The target is a MazG nucleotide pyrophosphohydrolase from the Terrabacteria group, possibly a single domain of the protein. Its site is mostly helical and combines hydrophobic side chains with several glutamates. All structures and binding changes described here are computed predictions, not observations.

Target sequence: MPDHSAAVRAFHEAIGMELPDTPQLPSLAVQALRQTLLQEEYTELQAAVNAGDLVAIAQEAADLLYVTYGLCLTYGIDLNPVFAEVHRANLAKTTGPRRADGKQLKPADWQPPDVASVLAQQAPPFRDA

Starting binder, a 94-residue minibinder: DELEEKIEDLVRDLPPKDREKMLELFEKLAEEDDSEKILKIALELIKIAVKNDDHGIMAKLGFFNLMEKLGIDDEILIILTKKYSEIRKQLKEA

Structure prediction before any mutation:
């Protein structure tokens, strides 16, 4: 599978946009820009779903994913390891016991996603030479 | 130099009248201090950009990046990004 975060980063660099190196809040203008991009792509996906147009659904889903990675990059976030941690937590929920009525329970040792630690690893300290 | 290159990239493939108009507007924008006039000029730039926008995400990002590098205030940039989306939606519905 291609590295979606790296691919979207390459696109932004090709159009000359500067991206932060570490997780941080960008300017309010950038925040507004990214919110409008998300809203637009979600609206297009919704229209495609309502029309039953499978090709458009696939395209607009990919576009929504693309702008989501772009949002994270402008916040200095590498989404790939964040997604992996969320996936770990979600999948782990399915490994617990079943109650007598059939309800799937979380395992007793289930841990929620630790996104704070994942983000902290993306801002390594600058070492002395 | 880098800024001039970005402007040239934006106007390169425009119809000649739109390219000439957009270059004129960029010159006016570079010398303008008044926020209300800056907004008016930037809105005219948006109309040309949206009219010629075949690429969607790339065109909007490129336009916003250029406005930011020109030193346009955040308050104005927020207005412009919302107007870009609004004008584009209106053209799709026409």
């Amino acid at each position: 599978m291609p590295d979606h975060s790296a691919a979207v980063r390459a696109f932004h660099e090709a159009i000359g946009m500067e991206l932060p190196d570490t997780p941080q809040l960008p300017s309010l203008a950038v925040q507004a820009l990214r919110q409008t991009l998300l809203q637009e792509e979600y609206t297009e996906l919704q229209a495609a779903v309502n029309a039953g147009d499978l090709v458009a659904i696939a395209q607009e889903a990919a576009d929504l994913l693309y702008v989501t990675y772009g949002l994270c990059l402008t916040y200095g976030i590498d989404l790939n390891p964040v997604f992996a941690e969320v996936h770990r937590a979600n999948l782990a929920k399915t490994t617990g016991p079943r109650r007598a009525d059939g309800k799937q329970l979380k395992p007793a040792d289930w841990q929620p996603p630790d996104v704070a630690s994942v983000l902290a690893q993306q801002a390594p300290p600058f070492r002395d030479a | 130099d880098e800024l001039e290159e970005k402007i040239e990239d934006l106007v390169r493939d425009l119809p000649p009248k739109d390219r000439e108009k957009m270059l004129e507007l960029f010159e006016k924008l570079a010398e303008e201090d008044d926020s209300e006039k800056i907004l008016k000029i930037a809105l005219e730039l948006i109309k040309i950009a949206v009219k010629n926008d075949d690429h969607g995400i790339m065109a909007k990002l490129g336009f916003f990046n250029l406005m930011e590098k020109l030193g346009i205030d955040d308050e104005i940039l927020i207005i412009l990004t919302k107007k870009y989306s609004e004008i584009r939606k209106q053209l799709k519905e026409a």

The binder meets the site with its fourth and fifth helices. These lie against the target's Phe11, Ile15, Met17 and Val67 and along a helix running from Leu28 to Glu44. Each round makes substitutions in the running best, which is initially the starting design.

Round 1 is Leu61Lys/Leu77Val, and this variant is predicted to bind far worse. The binder's Leu61 rests against the target's Ile15, Met17 and Leu37, and Leu77 against Ala29. The variant has no reliable pose. Putting a charge into a hydrophobic patch is a plausible cause, but the two substitutions cannot be separated.

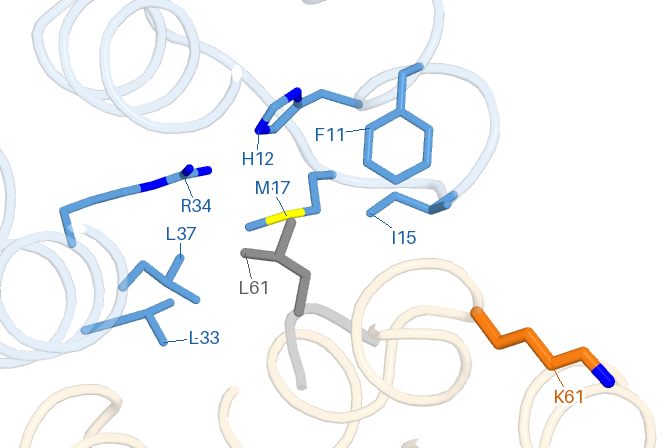
Leu61Lys laid onto the earlier design's pose near the target's Ile15, Met17 and Leu37, with the old side chain gray, the new one orange and target residues blue. These views use one predicted model apiece and draw its polar contacts as dashes; the discussion ignores those that don't recur across predictions.

In round 2, the model says Lys60Asp likely diminishes binding. The binder's Lys60 lies against the target's Leu33, hydrogen-bonds to Thr36 and forms a salt bridge with Glu40. The model cannot place the variant with confidence, probably because aspartate is short and brings a negative charge toward Glu40.

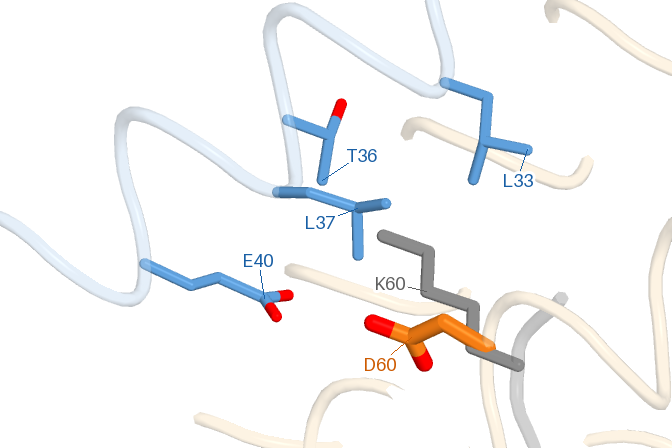
Lys60Asp with the target's Leu33, Thr36, Leu37 and Glu40.

Carrying Asn65Gln/Lys92Tyr in round 3, the binder is predicted to be impaired in binding. Its Asn65 hydrogen-bonds to the backbone of the target's Gly16 and touches Met17, while Lys92 has no steady partner. No dependable pose emerges. The longer glutamine may misplace its amide, though the tyrosine could also contribute.

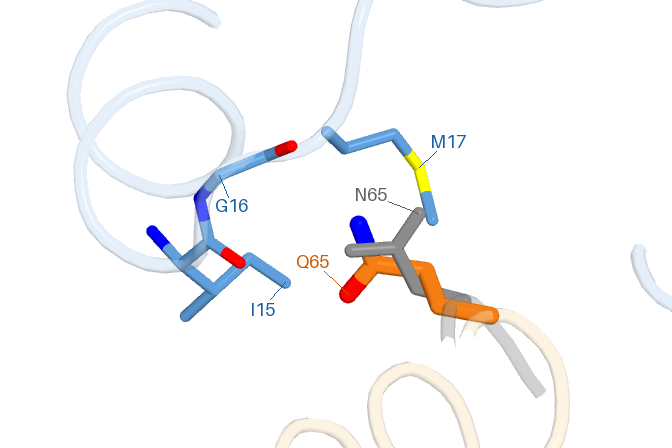
Asn65Gln with the target's Ile15, Gly16 and Met17.

With Lys60Arg in place in round 4, the binder is expected to bind better. Arginine keeps the salt bridge to the target's Glu40 and lies against Leu37, in place of lysine's contacts with Leu33 and Thr36. The binder's Ile57 gains the target's Tyr66, while Thr81 trades its hydrogen bond to Thr36 for packing and leaves Ala32. Arginine's reach and broad charged tip seem to suit a glutamate next to hydrophobic residues. This variant becomes the running best.

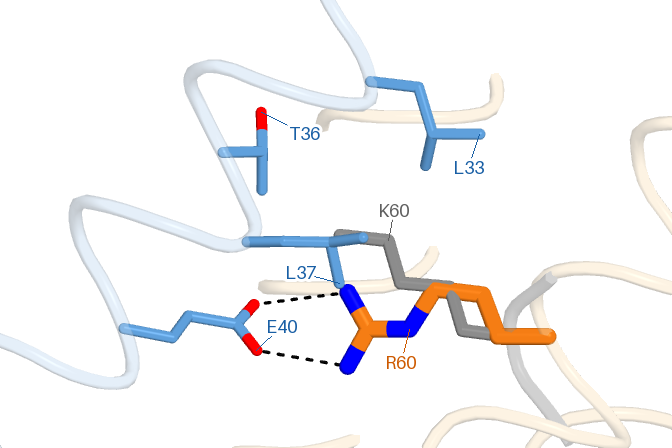
Lys60Arg with the target's Leu33, Thr36, Leu37 and Glu40.

Upon Arg60Ala/Ala94Gln in round 5, the modelled complex forms far less readily. Alanine cannot reproduce Arg60's salt bridge with the target's Glu40 or its reach to Leu37, and the pose becomes uncertain. The binder's Ala94 has no steady target contact, so position 60 is the likelier cause, although it is not tested alone.

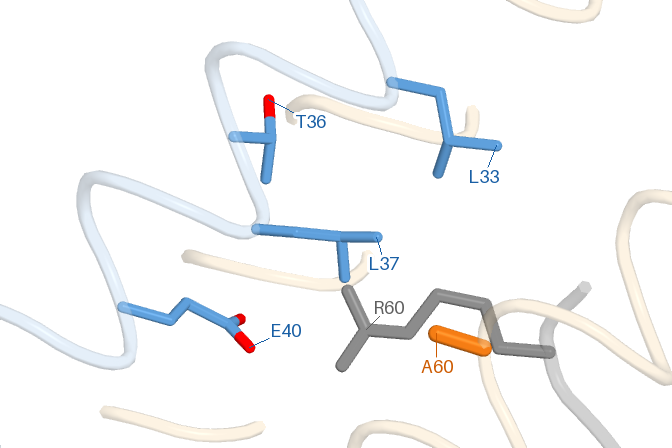
Arg60Ala with the target's Leu33, Thr36, Leu37 and Glu40.

Introduced into the running best in round 6, Met58Pro produces a predicted loss in binding. The binder's Met58 touches the target's Phe11 and Ile15, whereas proline keeps only Phe11. Neighboring Ile57 also loses the target's Tyr66. Proline lacks a backbone NH and may distort this part of the fourth helix.

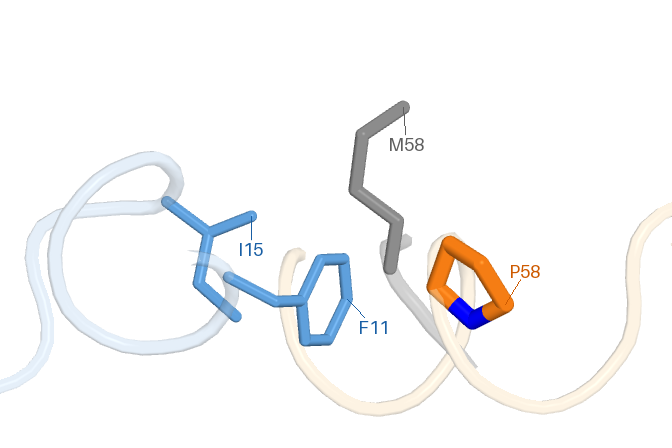
Met58Pro with the target's Phe11 and Ile15.

Round 7 brings Leu61Phe/Lys92Arg, a variant computed to bind far worse. In the running best, Leu61 sits against the target's Ile15 and Met17, and Lys92 now forms a salt bridge with Glu44. The variant finds no convincing pose. Since arginine preserves the charge, suspicion falls on the bulky phenylalanine, though the pairing leaves this open.

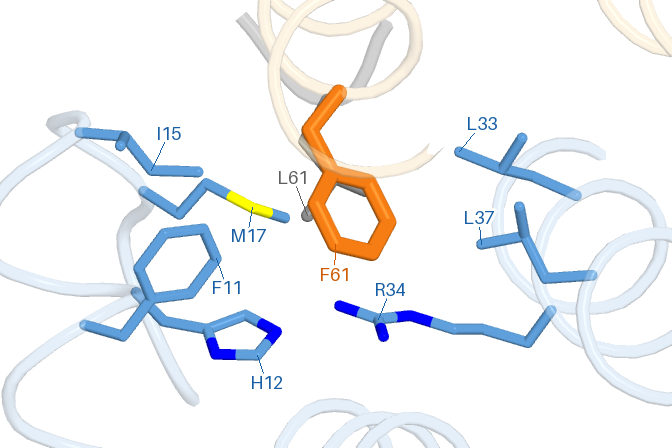
Leu61Phe among the target's Phe11, His12, Ile15, Met17 and Leu37.

From what the model says in round 8, Leu61Tyr likely diminishes binding sharply. With no second substitution involved, replacing the leucine that meets the target's Ile15 and Met17 is enough to leave the binder without a trustworthy pose. The spot appears to need leucine's particular size and nonpolar character, which a rigid ring with a hydroxyl does not supply.

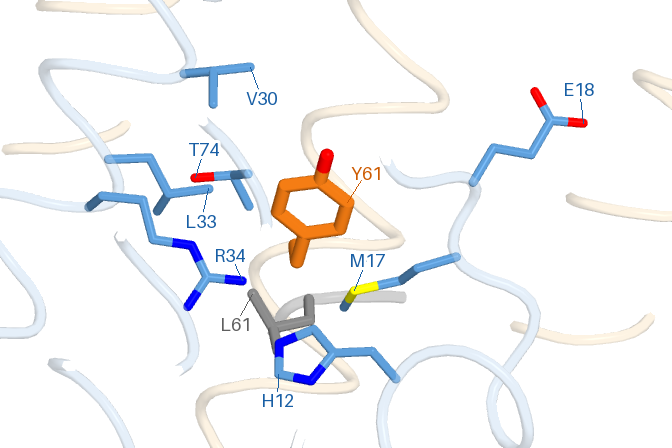
Leu61Tyr among the target's His12, Met17, Val30, Leu33 and Arg34.

Carrying Arg60Pro/Ser85Asn in round 9, the binder is severely impaired in predicted binding. Both original residues engage the target's Glu40, Arg60 by a salt bridge and Ser85 by a hydrogen bond, and Arg60 also touches Leu37. The variant cannot be placed reliably. Lost charge, a proline within the helix and altered hydrogen bonding could each play a part.

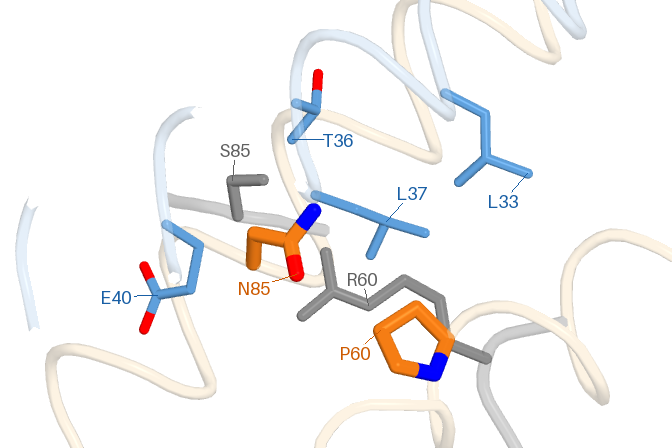
Arg60Pro/Ser85Asn with the target's Leu33, Thr36, Leu37 and Glu40.

With Leu61Gly/Phe64Met in place in round 10, the binder is expected to bind far worse, and its pose is unresolved. Glycine removes the side chain that meets the target's Ile15 and Met17, and methionine replaces the ring resting on Leu33. Both plausibly thin the hydrophobic center of the interface, but their shares are unknown.

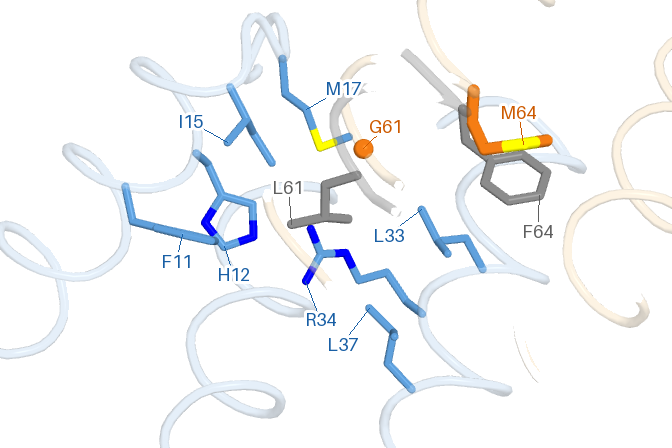
Leu61Gly/Phe64Met with the target's Ile15, Met17, Leu33 and Leu37.

Upon Ile57Leu in round 11, the modelled complex forms more readily. Isoleucine touches the target's Phe11, Tyr66 and Val67, and leucine keeps the aromatic partners while exchanging Val67 for Leu37. The binder's Leu61 gains the target's His12, although Arg88 loses a salt bridge with Glu44. Branching farther from the backbone may fit this hydrophobic pocket better and is also more favorable in a helix. Leu57 is carried forward.

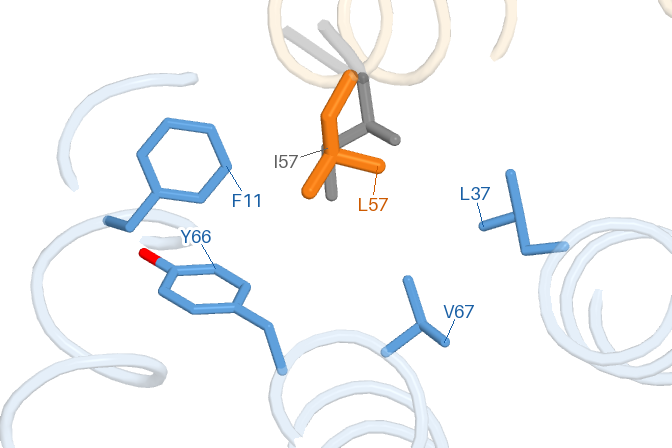
Ile57Leu with the target's Phe11, Leu37, Tyr66 and Val67.

Introduced in round 12, Gly62Gln produces essentially no net change in predicted binding. Glycine only grazes the target's Ile15, and glutamine settles against it. The added contact evidently brings little here, and the running best keeps Gly62.

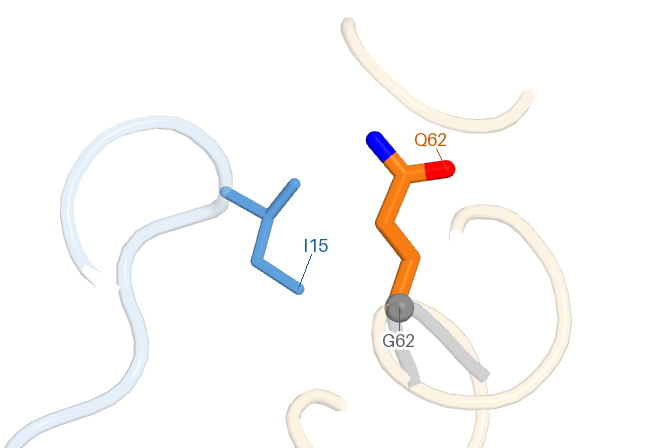
Gly62Gln with the target's Ile15.

Round 13 is Met58Ala/Thr81Ile, and this variant is predicted to bind better. The binder's Thr81 touches the target's Leu33 and Thr36, and isoleucine extends that contact to Ala29 and Ala32, a largely nonpolar surface that should suit it. Ala58 keeps Phe11 but gives up Ile15, and the binder's Phe64 loses Ala29 and Val30. Neither substitution can be credited alone. Because proline at 58 also gives up Ile15, this outcome hints that its problem lies in the backbone. Both substitutions join the running best.

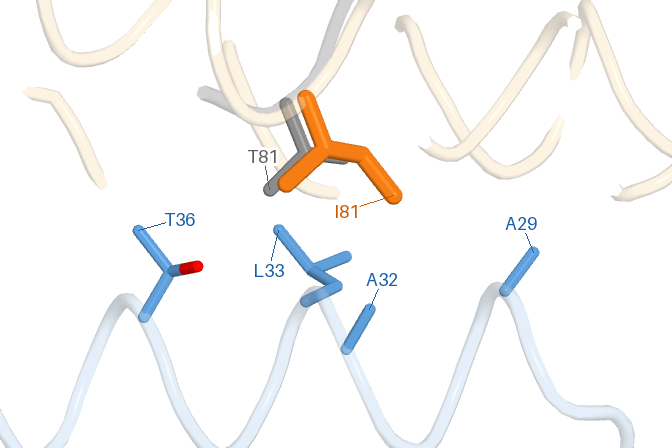
Thr81Ile with the target's Ala29, Ala32, Leu33 and Thr36.

In round 14, the model says Gly62Gln/Leu77Gln likely enhances binding. Gln62 again meets the target's Ile15, and Gln77 lies against Ala29 as leucine does. Elsewhere, the binder's Lys6 gains a hydrogen bond to the target's Gly16 backbone and a salt bridge with Glu18, Leu57 reaches Val67, and Ile78 leaves Ala29. Gly62Gln alone is neutral in an earlier design, which points to Gln77 or the combination, but the local contacts do not explain the gain. Both are kept.

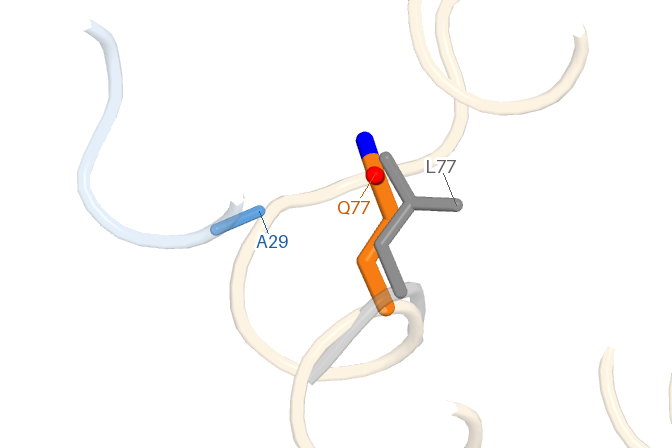
Leu77Gln with the target's Ala29.

Carrying Asp9Arg/Ala59Ser in round 15, the binder is about unchanged in predicted binding. Asp9 has no steady target contact and arginine merely brushes the target's Ile15, while position 59 has no steady partner as alanine or serine. The binder's Gln62 gains a hydrogen bond to the Ile15 backbone, and Glu68 loses the target's Val30. These shifts may offset each other, and neither substitution is kept.

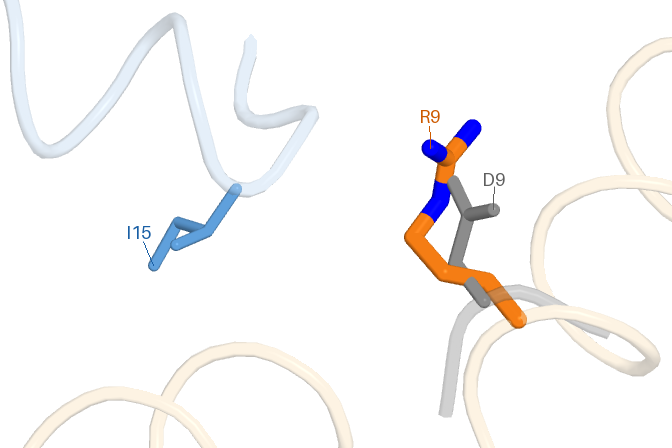
Asp9Arg with the target's Ile15.

With only Asp9Arg in place in round 16, the binder is expected to bind about the same. Unlike aspartate, arginine reaches the target, hydrogen-bonding to the Ala14 backbone and touching Gly16, and Gln62 again bonds to the Ile15 backbone. Such bonds at the rim may do little more than replace bonds to water. The running best stands.

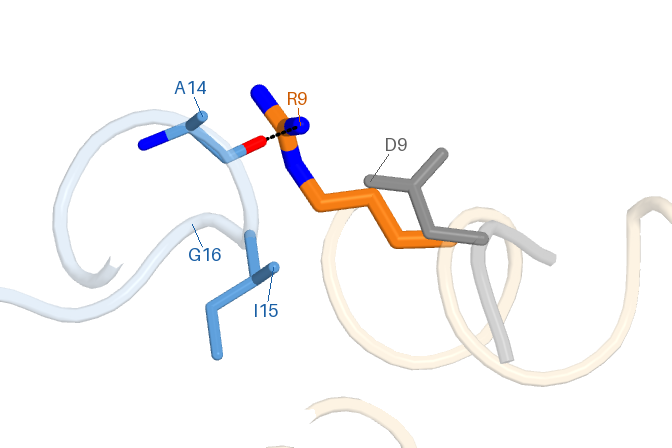
Asp9Arg with the target's Ala14, Ile15 and Gly16.

The best design overall comes from round 14 and carries Ile57Leu/Met58Ala/Lys60Arg/Gly62Gln/Leu77Gln/Thr81Ile. It is predicted to bind far better than the starting design, with a confidently modelled interface.

Final sequence: DELEEKIEDLVRDLPPKDREKMLELFEKLAEEDDSEKILKIALELIKIAVKNDDHGLAARLQFFNLMEKLGIDDEIQIILIKKYSEIRKQLKEA

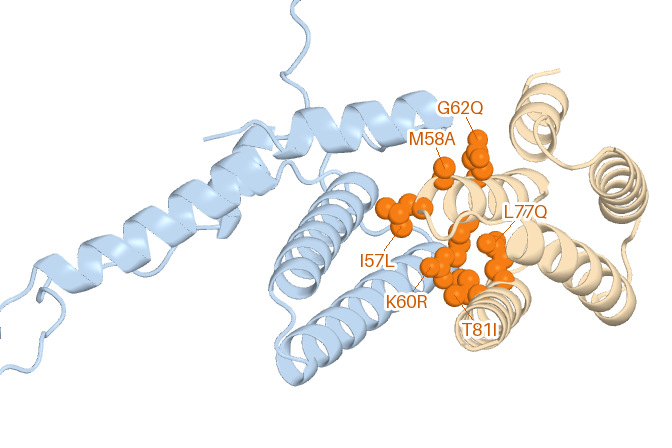
The whole final complex, with the target pale blue, the binder pale orange and side chains that differ from the start as orange spheres.

Against this target, the predictions favor a closely fitted hydrophobic center on the binder's fourth helix. That means leucine at 57 against the target's Phe11, Leu37, Tyr66 and Val67, and leucine at 61 against Ile15 and Met17. The binder's Phe64 and Ile81 cover the target's Leu33, though neither is tested alone. Alanine suffices at 58 when paired with Ile81, and glutamines at 62 and 77 are favored as a pair.

Around that center, the predictions favor a long, positive side chain at 60 facing the target's Glu40, with arginine ahead of lysine. In the best design, the binder's Ser85 and Arg88 also engage Glu40, Lys92 pairs with Glu44, Lys6 and Lys69 pair with Glu18, and Asn65 remains against Met17. The predictions argue against an acidic residue at 60, proline in the fourth helix and tyrosine at 61. Variants that shorten position 60 or put a charge, another ring or glycine at 61 also fare badly, while extra rim contacts from position 9 bring no predicted gain.